Client: Which surface of the target does this minibinder cover? The target is a bacterial Coenzyme Q-binding protein COQ10 START domain-containing protein.

Target sequence: MGHTRNHIVINAPYNIVFDISNQIERWTELFGKEYAKAEVLERKGNEITFRLTDEDGKSWVSKRWLHKDQKFAVASRHEPMFPFIYMKIAWFYVEEAEGIKMIWIQDFEMDPKFTKFTAEQIEGFINKHSQDNMKIFKEVIEEEAKQLAGKK

Starting binder: ESYNDFVDALDDAQEERATSPREKEYFELRRKFKEEQQKIIDEAKRTGDIEAFERKLEELQKKYFKELEKHGNQSVPLVRSSVARKLEALR

Consultant: It covers a hydrophobic patch and a charged one. Binder helix 1 lies across the first, which includes target F82, P83, F84, F114, F117, I122 and F125. Helices 2 to 4 and the loop before helix 4 meet the second, around target K33, E55, D56 and K58. All structures and outcomes here are computed, and no binding has been measured.

Client: What happens with E1→Q, F27→W and F33→H in the binder?

Consultant: This candidate is predicted to be helpful and becomes the best design so far. In helix 2, W27 rests against target K58, where F27 has no steady partner, while H33 gives up a marginal contact with target D56. Position 1 stays free. The pose also shifts, so the larger ring may not be the cause.

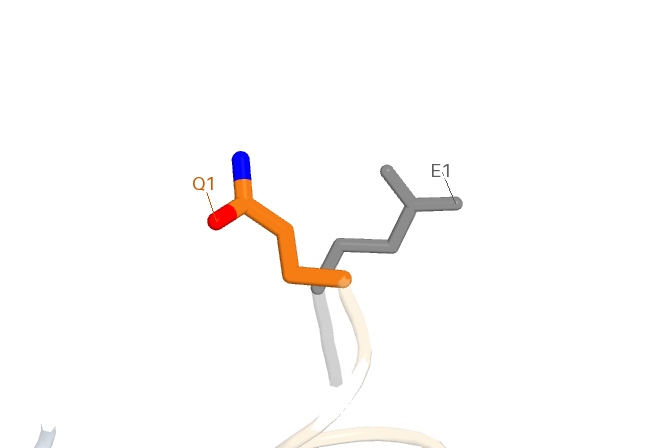
E1→Q, with the old side chain gray and the new one orange; target residues, blue in close-ups, are too distant to appear. Each close-up shows one of several predicted models, with close polar atoms joined by dashes; the description keeps to bonds found in a majority of the models.

Client: And adding R17→Y, K34→F and L68→A?

Consultant: They are predicted to be very harmful and are dropped. Beforehand, R17 lies against target F82, K34 forms a salt bridge with target D56, and L68 grazes the same loop. Afterward the binder cannot be placed reliably, so the lost charge pair is only a possible explanation.

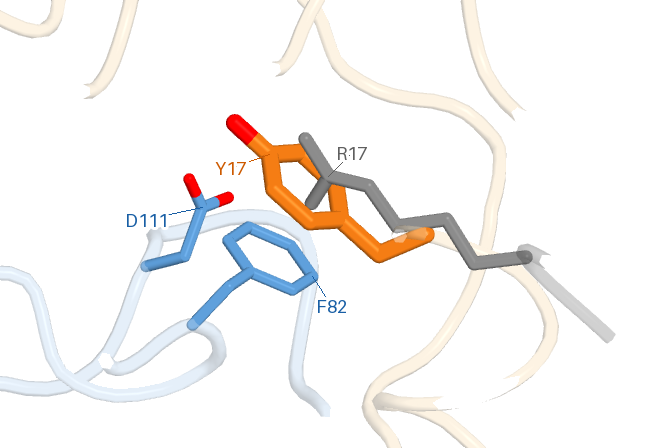
R17→Y, with target F82 and D111.

Client: What about Y3→R, L10→Y and R30→V?

Consultant: That set is also predicted to be very harmful, and is discarded with no dependable pose. It replaces Y3 against target F125 and H129, L10 against target P83, F84 and F114, and the R30 salt bridge to target D56. Both patches plausibly suffer.

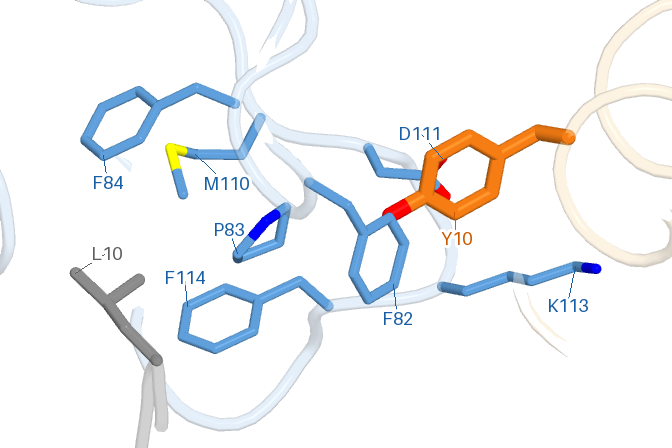
L10→Y laid onto the earlier pose, with target residues including P83, F84 and F114.

Client: How do N4→D, Q37→R, S81→T and K86→H fare?

Consultant: They are predicted to be very helpful, and all carry forward. None of the old side chains holds a steady contact. Now R37 in helix 2 forms salt bridges with target E55 and D56. In helix 4, H86 hydrogen-bonds to target E55 and T81 brushes target A36, while D4 stays free in helix 1.

Supplying the acidic loop with a positive charge and a hydrogen-bond partner probably helps. However, the pose shifts and binder R30 and K34 lose their salt bridges to target D56, so no single mutation earns the credit.

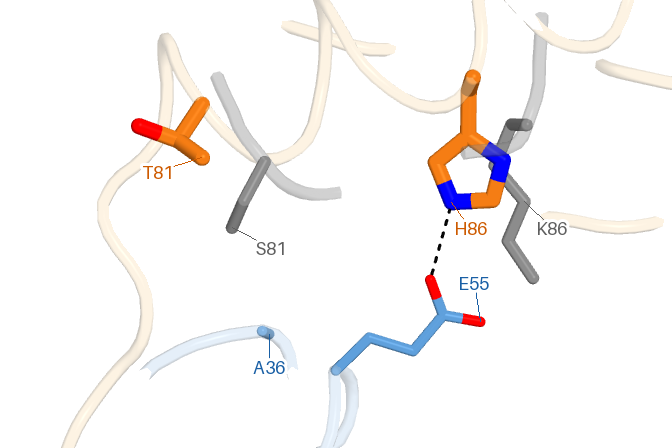
S81→T and K86→H, with target A36 and E55 and the old binder laid onto the new pose.

Client: What comes of Y26→F, F65→Y and R85→K?

Consultant: Together they are predicted to be helpful, and they stay. F26 loses tyrosine's backbone hydrogen bonds but sits against target G57 and K58. In helix 3, Y65 adds a hydroxyl and bonds to the backbone of target E55, a residue F65 only grazes. K85 bonds to the target backbone at T28, G32 and Y35, where arginine reaches T28 and K33. The new bonds may outweigh those lost.

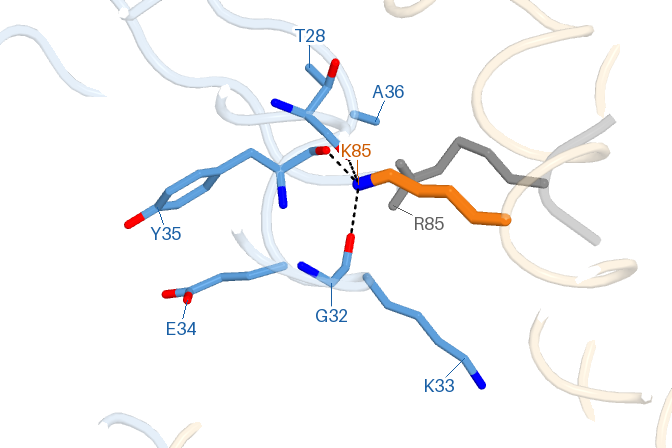
R85→K, with target residues including T28, G32, K33 and Y35.

Client: And Q1→M, F26→Y and N73→D?

Consultant: These are predicted to be harmful, so the best design so far stands. M1 adds contact with target F117, and Y26 regains its bonds to the backbone of target D56 and K58. But D73 loses the loop's hydrogen bond to the backbone of target G57, perhaps because aspartate lacks asparagine's donor group. Binder R30 and S75 lose hydrogen bonds too.

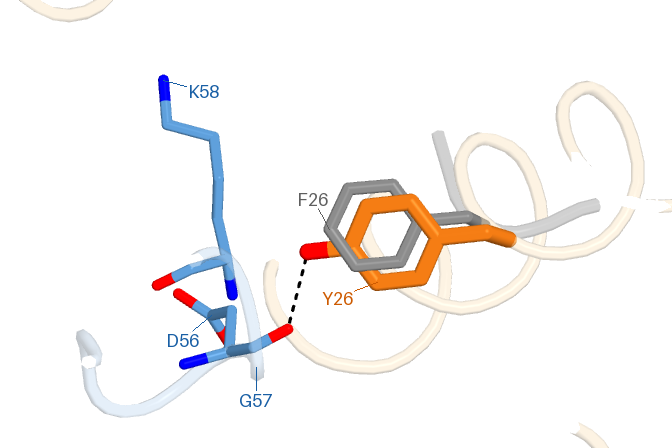
F26→Y, with target D56, G57 and K58.

Client: What do H33→Y, V76→D and P77→Y do?

Consultant: The combination is predicted to be very harmful and is not kept. Y33 touches target D56 without histidine's hydrogen bond. In the binder loop, V76's backbone bond to target K37 disappears, as does P77's fit against target A36, T53 and E55. Neither replacement finds a steady partner and the pose moves, suggesting that the loop's shape matters.

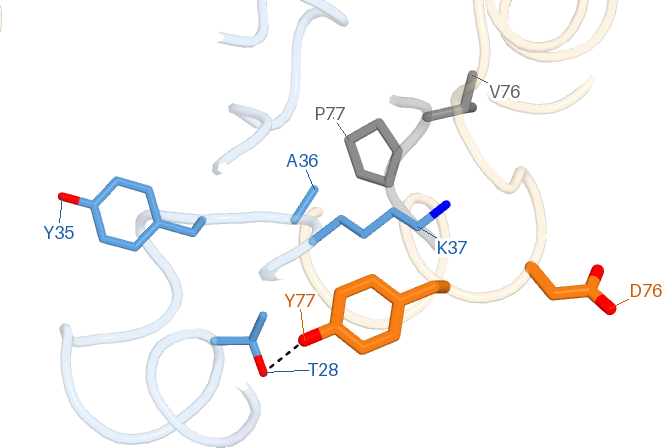
P77→Y and V76→D, with target T28, Y35, A36 and K37 and the old binder laid onto the new pose.

Client: What about Y64→H alone?

Consultant: It is predicted to be helpful and joins the best design so far. Y64 in helix 3 touches target D56 and bonds to its backbone, whereas H64 has no steady contact, so its own contacts do not explain the gain. The smaller ring may let other residues settle: binder L78 gains a backbone bond with target A36, and Y65 leans on target E55, although binder H33 loses its bond to target D56.

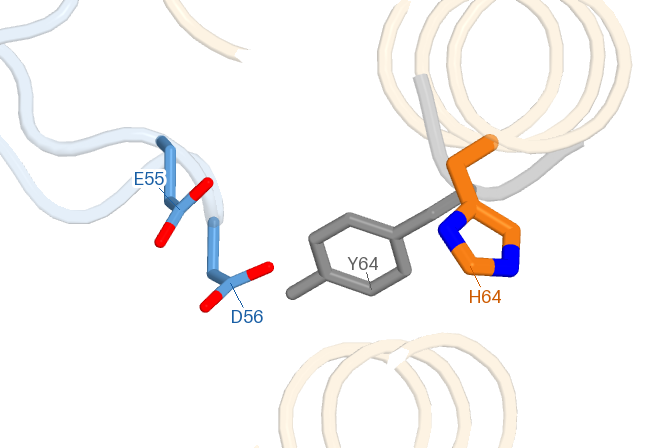
Y64→H, with target E55 and D56.

Client: How does the candidate with Y3→I, F6→Q and L68→F do?

Consultant: It is predicted to be very harmful and is set aside, lacking a reliable pose. F6 normally nestles among target F84, M110, F114, F117, I122 and F125, where a polar glutamine should fit poorly. Still, Y3 loses its ring at the same time and the peripheral L68 grows, so the blame cannot be assigned.

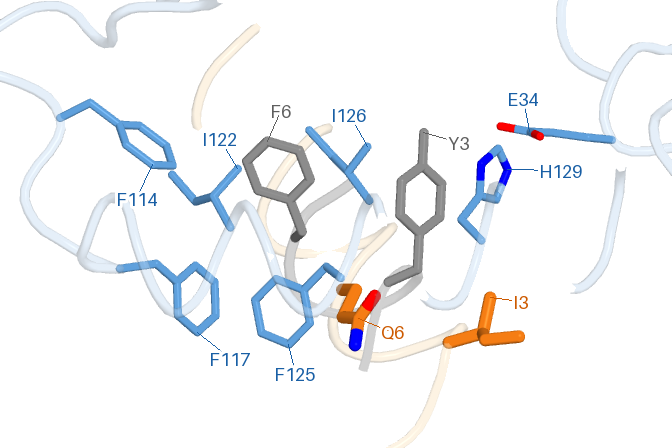
F6→Q and Y3→I laid onto the earlier pose, with target residues including F114, F117, F125 and H129.

Client: And R37→T, L78→I and K85→R?

Consultant: Predicted to be very harmful, they are left out. T37 loses the salt bridges to target E55 and D56, and I78 loses the backbone bond with target A36. K85 by now also pairs with target E55, whereas R85 contacts only target K33. Taking positive partners from the acidic loop is a likely cost.

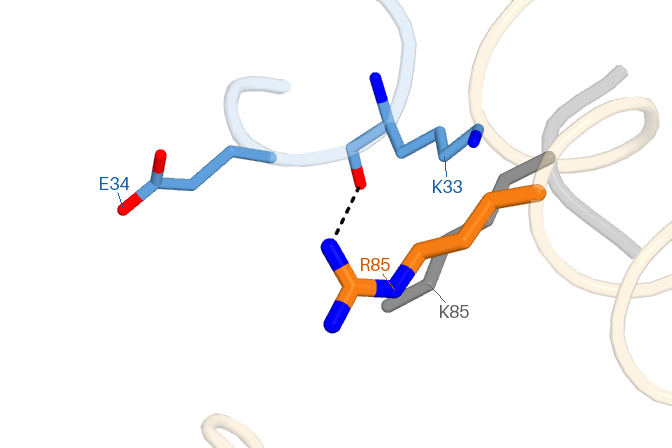
K85→R, with target K33 and E34 and the old binder laid onto the new pose.

Client: What follows from A13→M, Q61→R and V76→W?

Consultant: This trio is predicted to be very harmful and goes no further. M13 trades alanine's contact with target P83 for F82, keeping F114. R61 loses a faint contact with target E55, and W76 loses the backbone bond to target K37. The added bulk may be what shifts the pose.

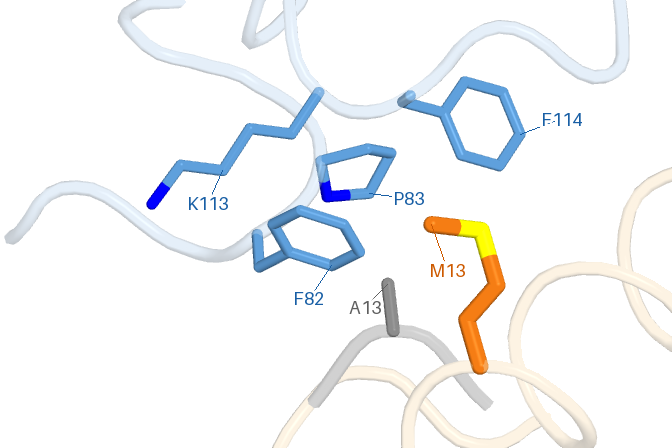
A13→M, with target F82, P83, K113 and F114.

Client: What about F6→Y, L10→D and K34→L?

Consultant: They are predicted to be very harmful, and none is retained. No trustworthy pose emerges. F6 and L10 both lie against target F84 and F114, where burying a hydroxyl or especially a carboxylate is probably costly. Leucine at 34 also removes a positive charge beside target D56.

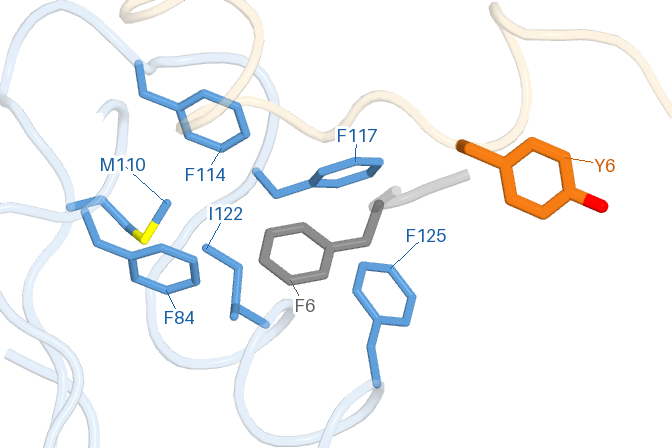
F6→Y laid onto the earlier pose, with target F84, M110, F114, F117, I122 and F125.

Client: And P77→F by itself?

Consultant: That mutation is predicted to be harmful, so proline stays. P77 fits against target T53, E55 and G57; phenylalanine keeps T53 but otherwise meets A36 and K37. Binder Y65 and S75 lose their hydrogen bonds to target E55 and T53, respectively. As with the earlier tyrosine, a large ring seems a poor substitute for compact, rigid proline.

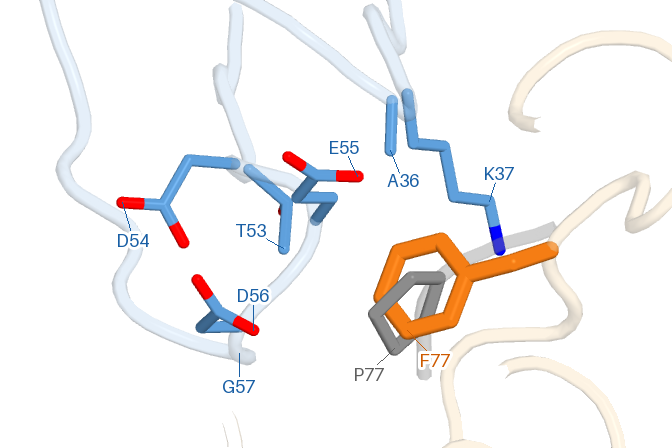
P77→F, with target residues including A36, K37, T53, E55 and G57.

Client: How about Y3→A, K34→Y and E88→L?

Consultant: The candidate is predicted to be very harmful and is rejected. It removes Y3's ring from target F125 and H129, K34's charge from beside target D56, and E88's salt bridge with target K33. Any of these could matter, and the new pose is too uncertain to interpret.

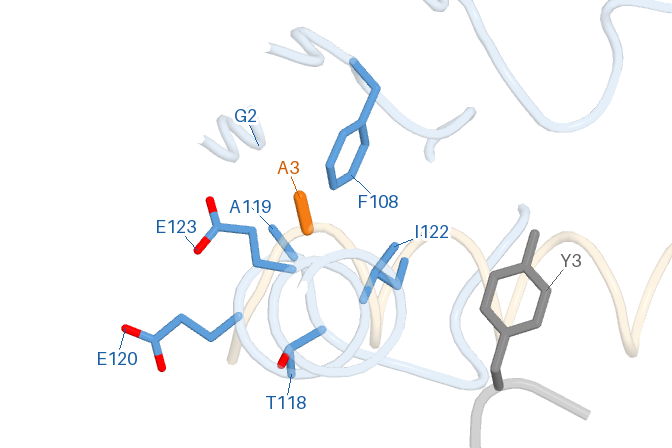
Y3→A laid onto the earlier pose, with target residues including T118, A119, I122 and E123.

Client: What do R17→M, Q61→I and K85→E give?

Consultant: They are predicted to be harmful and are not adopted. M17 preserves the contact with target F82, while I61 no longer brushes target E55. E85 bonds to the backbone of target G32 and K33 but forfeits lysine's salt bridge to E55. Binder Y65 lets go of that residue too, so the loss of partners for target E55 may explain the result.

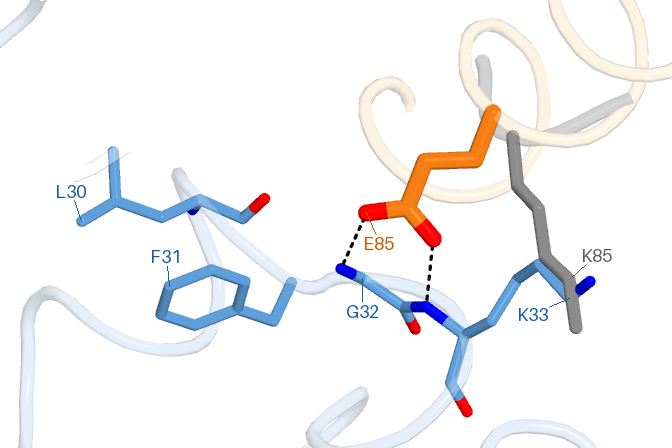
K85→E, with target L30, F31, G32 and K33 and the old binder laid onto the new pose.

Client: Which design is best overall?

Consultant: The one completed by Y64→H, which also carries E1→Q, N4→D, Y26→F, F27→W, F33→H, Q37→R, F65→Y, S81→T, R85→K and K86→H. It is predicted to be far better than the start, with a confidently modelled interface.

Final binder: QSYDDFVDALDDAQEERATSPREKEFWELRRKHKEERQKIIDEAKRTGDIEAFERKLEELQKKHYKELEKHGNQSVPLVRTSVAKHLEALR

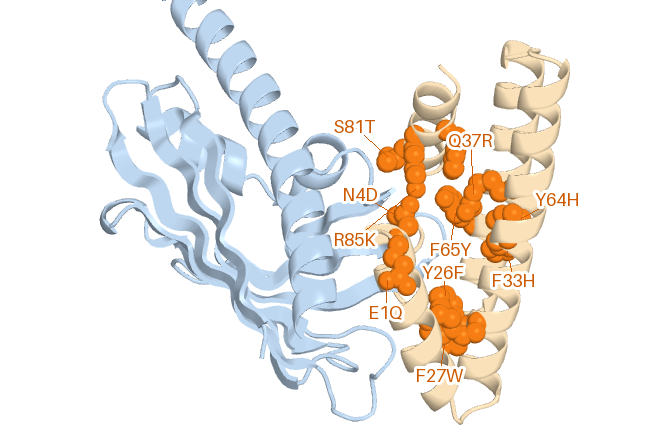
The whole final complex, with the target pale blue, the binder pale orange and side chains that differ from the start as orange spheres.

Client: So what does this target want from a binder?

Consultant: On the hydrophobic patch, the predictions favor binder aromatics Y3 and F6, aliphatic L10 and small A13. Around target E55 and D56, they favor positive binder side chains at 30, 34, 37 and 85, with Y65 and H86 as hydrogen-bond partners. Binder F26 covers target G57 and K58, and acidic E88 pairs with target K33. The binder loop does best with N73, V76, P77 and L78, which combine backbone hydrogen bonds with a close fit.

The predictions argue against polar residues at 6 and 10, removing the ring at 3, aromatic bulk at 76 or 77, and depriving target E55 of partners. Only the preferences for histidine over tyrosine at 64 and proline over phenylalanine at 77 rest on single mutations; the others are inferred from grouped mutations and modelled contacts.